Mutating a nanobody against an Acinetobacter hydrolase

The target is an RBBP9/YdeN family alpha/beta hydrolase from Acinetobacter: MDKHTFFVAHSLGCITLLDYLAQSKFQQIGGVVCVSGFSERLKALPQLDGYILATKKDFSFKNKILHGQMFISDHDQYVPKELSLTLAQELNFAYTVIPNAGHFLASDGYIEFPQLLDWLRNATEAHD

The starting binder is a nanobody, numbered sequentially rather than by an antibody scheme: QVQLVESGGGLVQPGRSLRLSCAASGYSIRLALMAWYRQAPGKQRELVASINNDGSTDYADSVKGRFTISRDNGKNTVYLQMNSLKPEDTAVYYCNVPNPNYWGQGTQVTVSS

Backbone model:
Amino acid sequence: MDKHTFFVAHSLGCITLLDYLAQSKFQQIGGVVCVSGFSERLKALPQLDGYILATKKDFSFKNKILHGQMFISDHDQYVPKELSLTLAQELNFAYTVIPNAGHFLASDGYIEFPQLLDWLRNATEAHD
Amino acid sequence: QVQLVESGGGLVQPGRSLRLSCAASGYSIRLALMAWYRQAPGKQRELVASINNDGSTDYADSVKGRFTISRDNGKNTVYLQMNSLKPEDTAVYYCNVPNPNYWGQGTQVTVSS
């Protein structure tokens, strides 16, 4: 992993990725994008509690990420906006709240995600 | 090498204004959350203002209504407009990229008669 490495994760996959990075050895990575990420239990999905509680919440690696971004829906039926904002603040990530994005599913209209694509283009251009 | 270079500090009388600039090089600020911190003698460094990559802002209570953070991504520069300055605003002001935690060297602001 180096400054040309980028990760994109959605929903529960965000804490899976963060737990993986916490256990990984690396000097620096180019970027991390979390889409409707959270690190706390979800009232709507209590069956995930065991998994969420088992993941490490040690984000000391965050200073090795050159570009961090959270994409947040204002009406996510599973992930309250405030939980994604709290995680973004914990990571010191920039964030974007997208109106009417649901949970960023294909059924929510996210077969394509142009804001994410634009973000990735800009982030990769920042590295030679 | 990443550099954040603050400028615009100085000595001013109470009630006056200053505009600080933070020019970044070796790092594009376009995607970043950007922040200004300050540290007065004998005190811990404190957050003054932050600006998200979408332009939304947050301020410490002690500066709300007097200070304005802004960004110009085309110039790779962040600004802090400081109006109605008070002696308690005297501090070294630091530009910061919170992630991945880059800091400038700071610029001194002194508000005194």

Every structure and every change in binding described here is predicted by computation, not measured.

Problem: Tell me whether the binder mutations Y27Q and D54S leave predicted binding better or worse than in the starting design, our running best.

Solution: Far worse. In the binder's CDR1, Y27 hydrogen-bonds to the backbone of target L66 and rests against target H67, while D54 in CDR2 only grazes target Y95. The variant has no reliable placement on the target. Losing the aromatic ring seems the likelier cause, but the paired mutations cannot be separated.

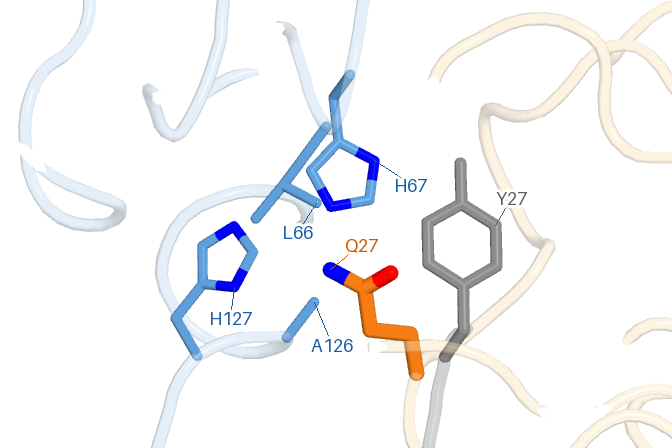
Y27Q, overlaid on the earlier pose, with the old side chain gray, the new one orange and target L66 and H67 blue. Dashes in these pictures mark polar contacts in a single prediction; the discussion ignores those that don't recur across predictions.

Problem: Relative to the running best, would N52G with Y102V be expected to raise or lower binding?

Solution: Lower it, most likely, and by a lot. Binder N52, in CDR2, lies against target Y95 and hydrogen-bonds to its backbone; binder Y102, in CDR3, just brushes target L66. No convincing complex emerges after the change. Glycine has no side chain to make that bond, which may explain the loss, though Y102V could contribute.

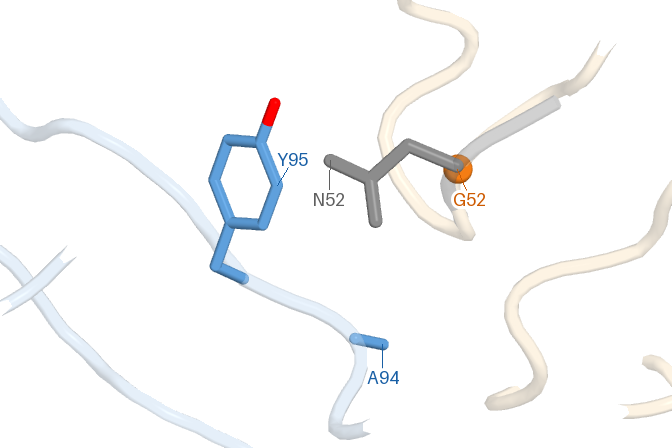
N52G beside target A94 and Y95.

Problem: Is the N99D variant predicted to be a weaker or stronger partner for the target?

Solution: Much weaker, it appears. N99 in the binder's CDR3 hydrogen-bonds to the backbone of target K62 and L91 and sits against target N92 and F93. With aspartate, the binder's position becomes uncertain. The shape is nearly the same, so the trouble is probably chemical: a carboxylate cannot donate a hydrogen bond, and its charge is unwelcome near backbone carbonyls.

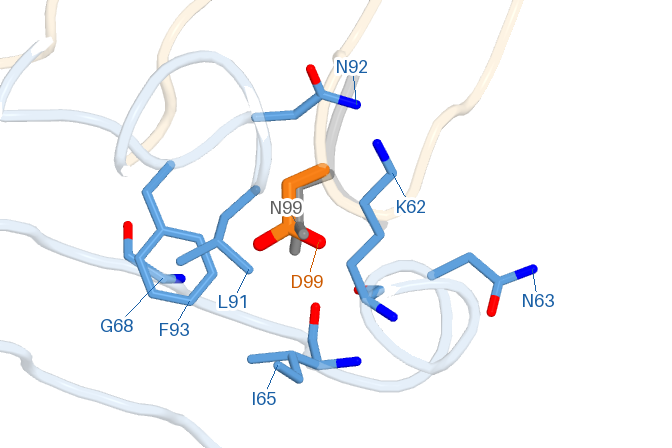
N99D among target K62, L91, N92 and F93.

Problem: Suppose we only have budget for variants that improve predicted binding. Does N53S qualify?

Solution: It doesn't; predicted binding drops steeply. Binder N53, in CDR2, hydrogen-bonds to target Q69 and leans on target A94, both in strands. The serine variant finds no dependable fit. Serine is polar too, but it is shorter and may fail to reach across the gap.

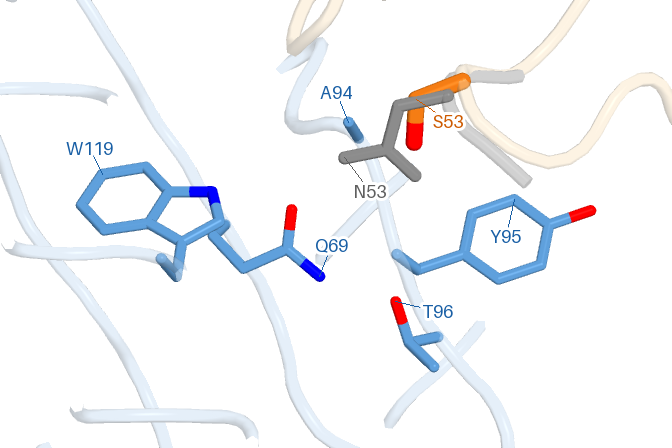
N53S near target Q69 and A94.

Problem: Would you expect L31M with N53T to destabilise the binder–target complex?

Solution: Yes, the modelled complex is destabilised. Binder L31, in CDR1, nestles among target H67 and the helix residues W119, N122 and A123; methionine keeps only W119 and N122. Binder T53 lacks the bond to target Q69 and merely skims A94 and Y95. Branched leucine plausibly fills its niche better than flexible methionine, but both sites lose contacts and either could be responsible.

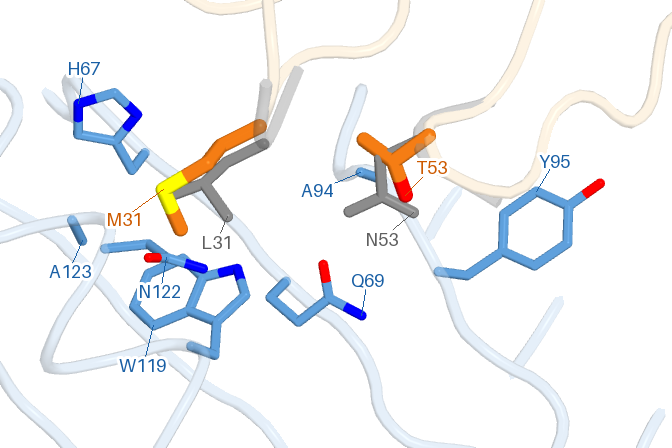
L31M and N53T with target H67, Q69, A94, W119, N122 and A123.

Problem: What's the likely effect of N52L?

Solution: A large predicted loss in binding. The binder no longer takes up a well-defined position. Leucine is close to asparagine in size and could in principle lie against target Y95, but its side chain cannot hydrogen-bond to that backbone. Taken with the glycine variant, this suggests that filling the space is not enough.

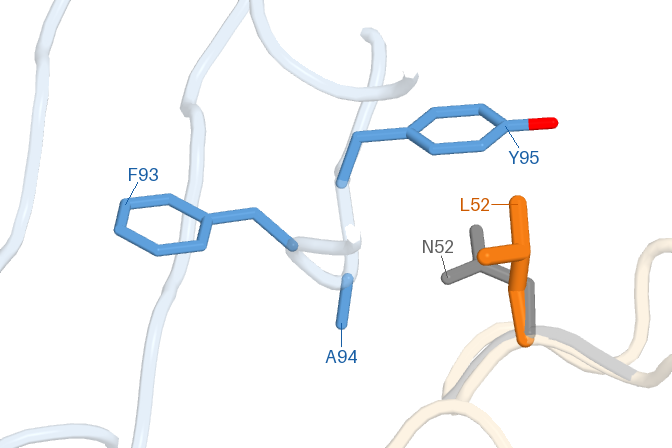
N52L, overlaid on the earlier pose, beside target F93, A94 and Y95.

Problem: Tell me whether S28R leaves the binder's predicted grip on the target better or worse than the running best's.

Solution: Better. Binder S28, in CDR1, has no lasting contact with the target. Arginine reaches out to form a salt bridge with target E125 and lies against target A126. A long, positive side chain seems to put an idle position to use. S28R is carried forward in the new running best.

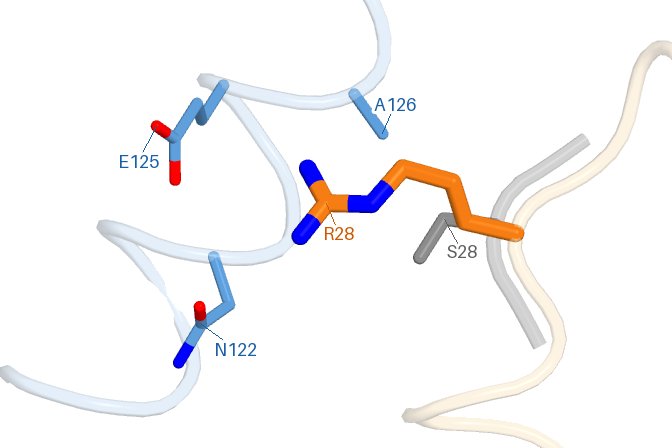
S28R with target N122, E125 and A126.

Problem: Relative to this running best, would N101P be expected to raise or lower binding?

Solution: Lower it sharply, most likely. Binder N101 touches target N63 only lightly, and proline actually sits more snugly there. Nearby, however, binder N99 loses target F93 and binder P100 loses target N63. Consecutive prolines may stiffen CDR3 into a less suitable shape, so a local gain comes at the neighbours' expense.

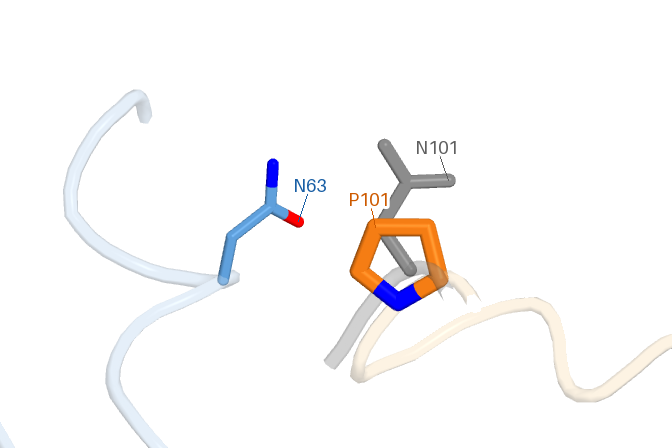
N101P next to target N63.

Problem: Is the N99H variant modelled as a weaker or stronger partner?

Solution: Far weaker, it appears. In the running best, binder N99 hydrogen-bonds to the backbone of target K62 and rests on target N92 and F93. With histidine, no trustworthy arrangement is found. Histidine can donate a hydrogen bond, so perhaps the difficulty is fitting its larger ring into the loop as it stands.

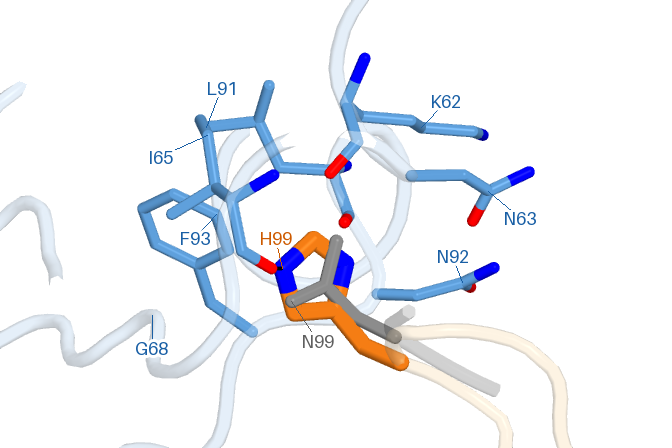
N99H among target K62, N92 and F93.

Problem: Our budget covers only predicted improvements. Does N53L qualify?

Solution: It doesn't; computed binding falls a long way. Binder N53 engages target Q69 and A94, whereas the leucine variant cannot be placed with confidence. A hydrocarbon side chain offers Q69 no hydrogen bond. Together with serine and threonine, it suggests that this site needs both the polarity and the reach of asparagine.

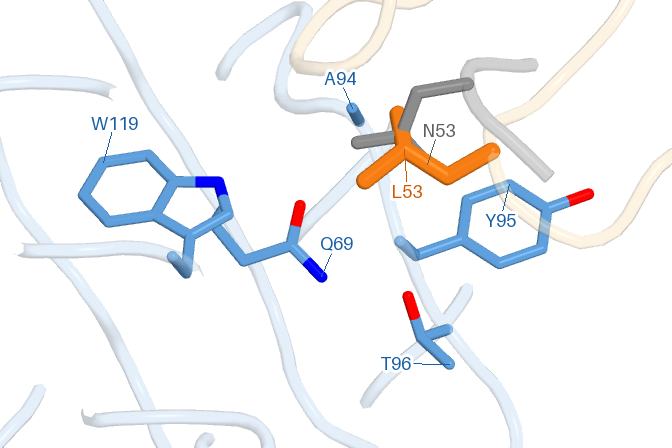
N53L near target Q69, A94 and W119.

Problem: Would you expect P100R to destabilise the complex?

Solution: Yes, the complex is predicted to be less stable. Binder P100 sits against target N63 and L66. Arginine keeps L66 and hydrogen-bonds to the backbone of N63, but binder N99 trades its bond to the backbone of target K62 for one to I65 and loses target F93. That rearrangement may cost more than arginine supplies.

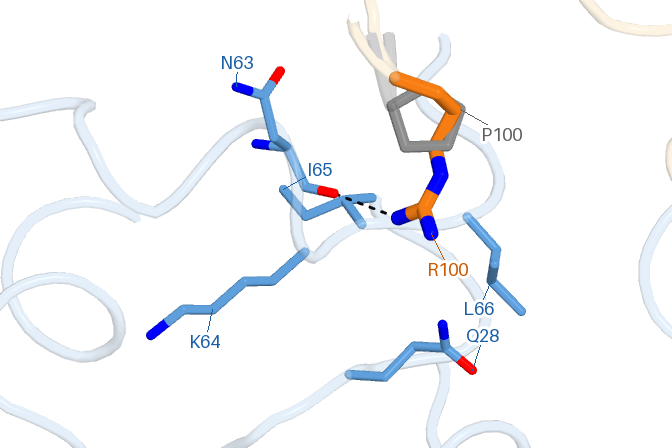
P100R with target N63, I65 and L66.

Problem: What's the likely effect of N52D?

Solution: A heavy loss in predicted binding. The contact of binder N52 with target Y95 gives way to an uncertain placement. Aspartate preserves shape and polarity, yet like glycine and leucine it has no side-chain hydrogen-bond donor. The simplest inference is that the target backbone here needs the amide's NH2.

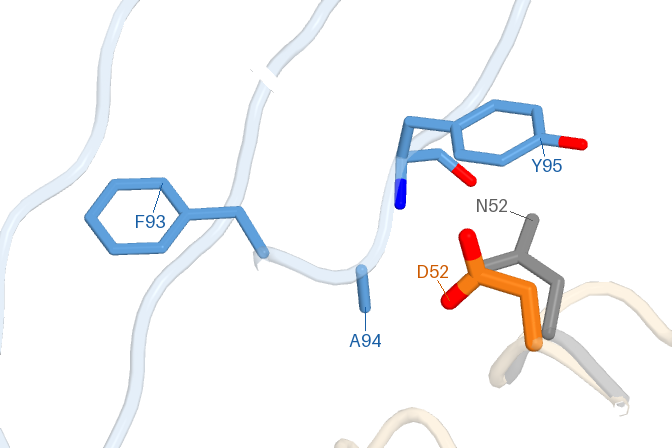
N52D, overlaid on the earlier pose, near target F93, A94 and Y95.

Problem: Tell me whether N99H with P100T leaves predicted binding better or worse than in the running best.

Solution: Better. Binder H99 now settles among target K62, I65, N92 and F93. In place of asparagine's bond to K62, it hydrogen-bonds to the backbone of target I65 and L66, while its own backbone pairs with that of target N63. Binder T100 gives up proline's packing and only grazes target N63 and I65, and binder L33 gains contact with target N92. Since histidine fares so poorly beside proline, threonine plausibly frees the loop to seat the ring. Both mutations join S28R in the running best.

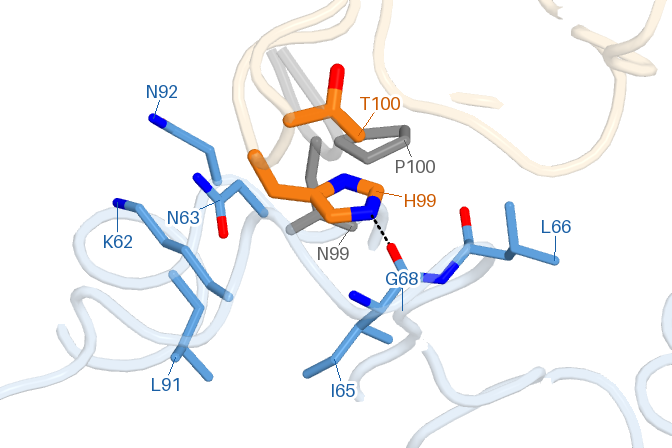
N99H and P100T among target K62, N63, I65, L66 and N92.

Problem: Relative to the running best, would H99N be expected to raise or lower binding?

Solution: Lower it greatly, most likely. Asparagine keeps the bonds to target I65 and L66 and the contact with N92, but loses the packing against K62, I65 and F93 and the backbone pairing with N63. Binder L33 leaves target N92, and a new hydrogen bond from binder S56 to target Y95 does not compensate. This variant amounts to P100T without N99H, so the predicted gain needs both.

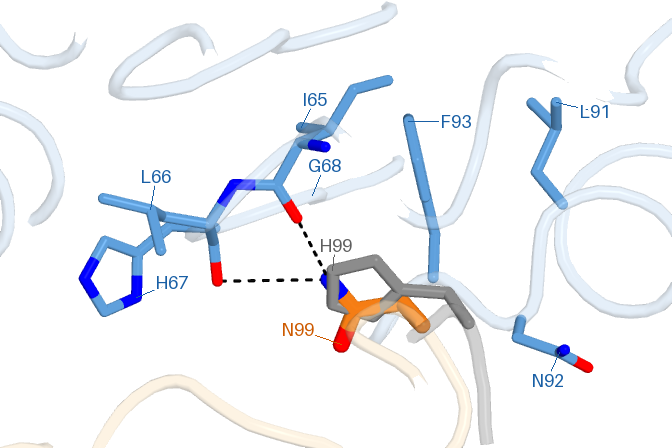
H99N with target I65, L66, N92 and F93.

Problem: Is the variant with L33F and Y102Q predicted to be a weaker or stronger partner?

Solution: Weaker, it appears. Binder L33 rests on target N92, whereas phenylalanine lies against target A94 and Y95. Binder Q102 loses tyrosine's faint contact with target Q28 and L66. Meanwhile binder H99 loses its bond to target L66, and binder N101 its packing against target N63. The disturbance to CDR3 may be the cost, but it cannot be assigned to either mutation.

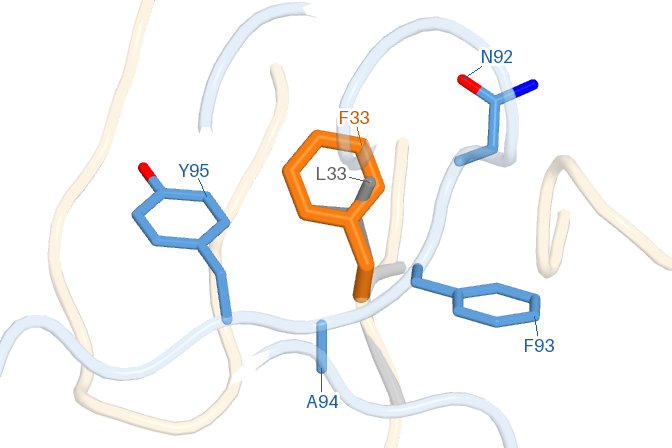
L33F beside target N92, A94 and Y95.

Problem: If we can only afford variants that improve predicted binding, does P98V qualify?

Solution: It doesn't; predicted binding plunges. Binder P98 presses against target N92, and with valine there is no credible docked arrangement. Valine is similarly small and nonpolar, but lacks the ring that restrains the backbone. Proline here may hold CDR3 in shape just ahead of binder H99.

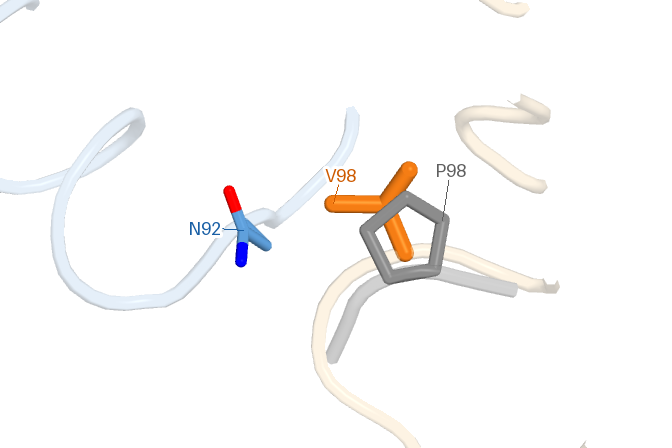
P98V, overlaid on the earlier pose, next to target N92.

Problem: Would you expect A32N to destabilise the complex?

Solution: No, the modelled complex is stabilised. Binder A32, in CDR1, makes only glancing contact with target A94. Asparagine hydrogen-bonds to target H67, which binder Y27 and L31 already rest against. The amide appears to give that histidine a polar partner without displacing other contacts. A32N is carried forward into the running best.

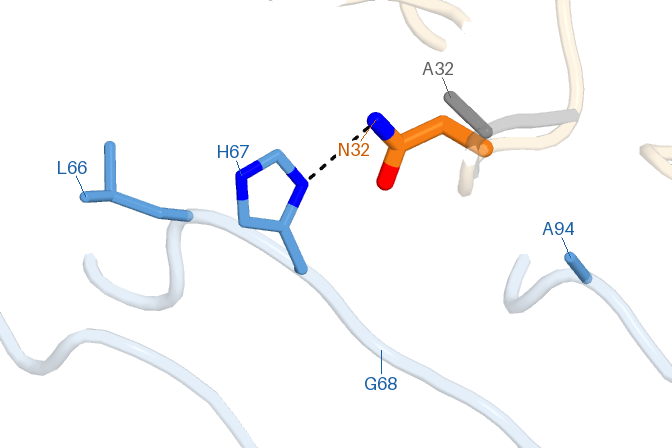
A32N with target H67 and A94.

Problem: What's the likely effect of R28G?

Solution: A predicted loss in binding. In the running best, binder R28 lies against target A126, although its earlier salt bridge to target E125 is no longer seen. Glycine gives up that packing and scarcely reaches target H67. As with serine, the missing reach probably matters, and glycine may also loosen CDR1. Arginine stays.

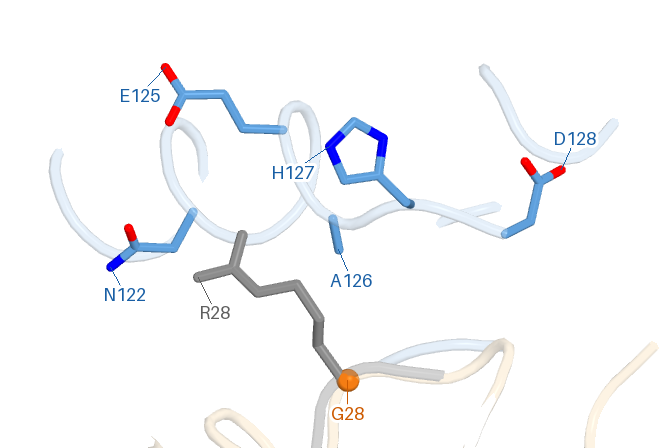
R28G near target E125 and A126.

The overall best design carries S28R, A32N, N99H and P100T. It is predicted to bind far better than the starting nanobody, with a confidently modelled interface. Its sequence is: QVQLVESGGGLVQPGRSLRLSCAASGYRIRLNLMAWYRQAPGKQRELVASINNDGSTDYADSVKGRFTISRDNGKNTVYLQMNSLKPEDTAVYYCNVPHTNYWGQGTQVTVSS

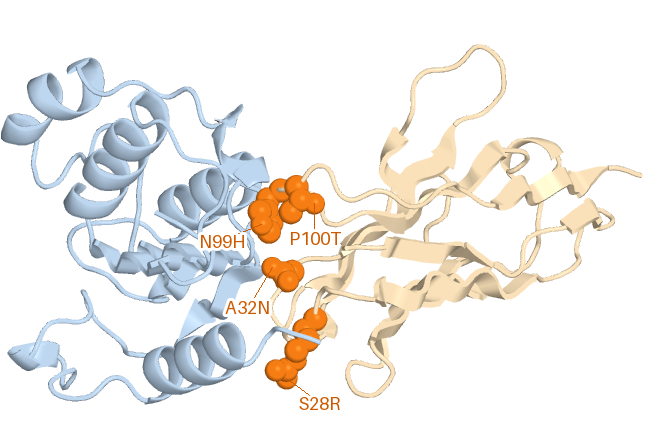
The whole final complex, with the target pale blue, the binder pale orange and the side chains that differ from the start as orange spheres.

What, then, does this target want from a binder? The predictions favor hydrogen bonds to its exposed backbone, supported by close packing. In the binder's CDR3, that means histidine at 99, bonding to target N63, I65 and L66 and resting against N92 and F93. It needs its partner mutation, threonine at 100, while proline is favored at 98 and asparagine at 101. In CDR2, they favor asparagine at both 52 and 53, facing the backbone of target Y95 and target Q69 respectively.

In CDR1, the predictions favor leucine at 31 against target H67 and the helix bearing W119, an amide at 32 to bond with H67, and a long arginine at 28 reaching toward target E125 and A126. Tyrosine at 27 and leucine at 33 also seem worth keeping, although the evidence for them, as for 31, comes only from paired mutations.

The predictions argue against acidic side chains at binder positions 52 and 99, shorter or nonpolar ones at 52 and 53, glycine at 28, valine at 98, arginine at 100 and proline at 101. They also caution against judging loop neighbours separately, since N99H and P100T each lower predicted binding alone and raise it together.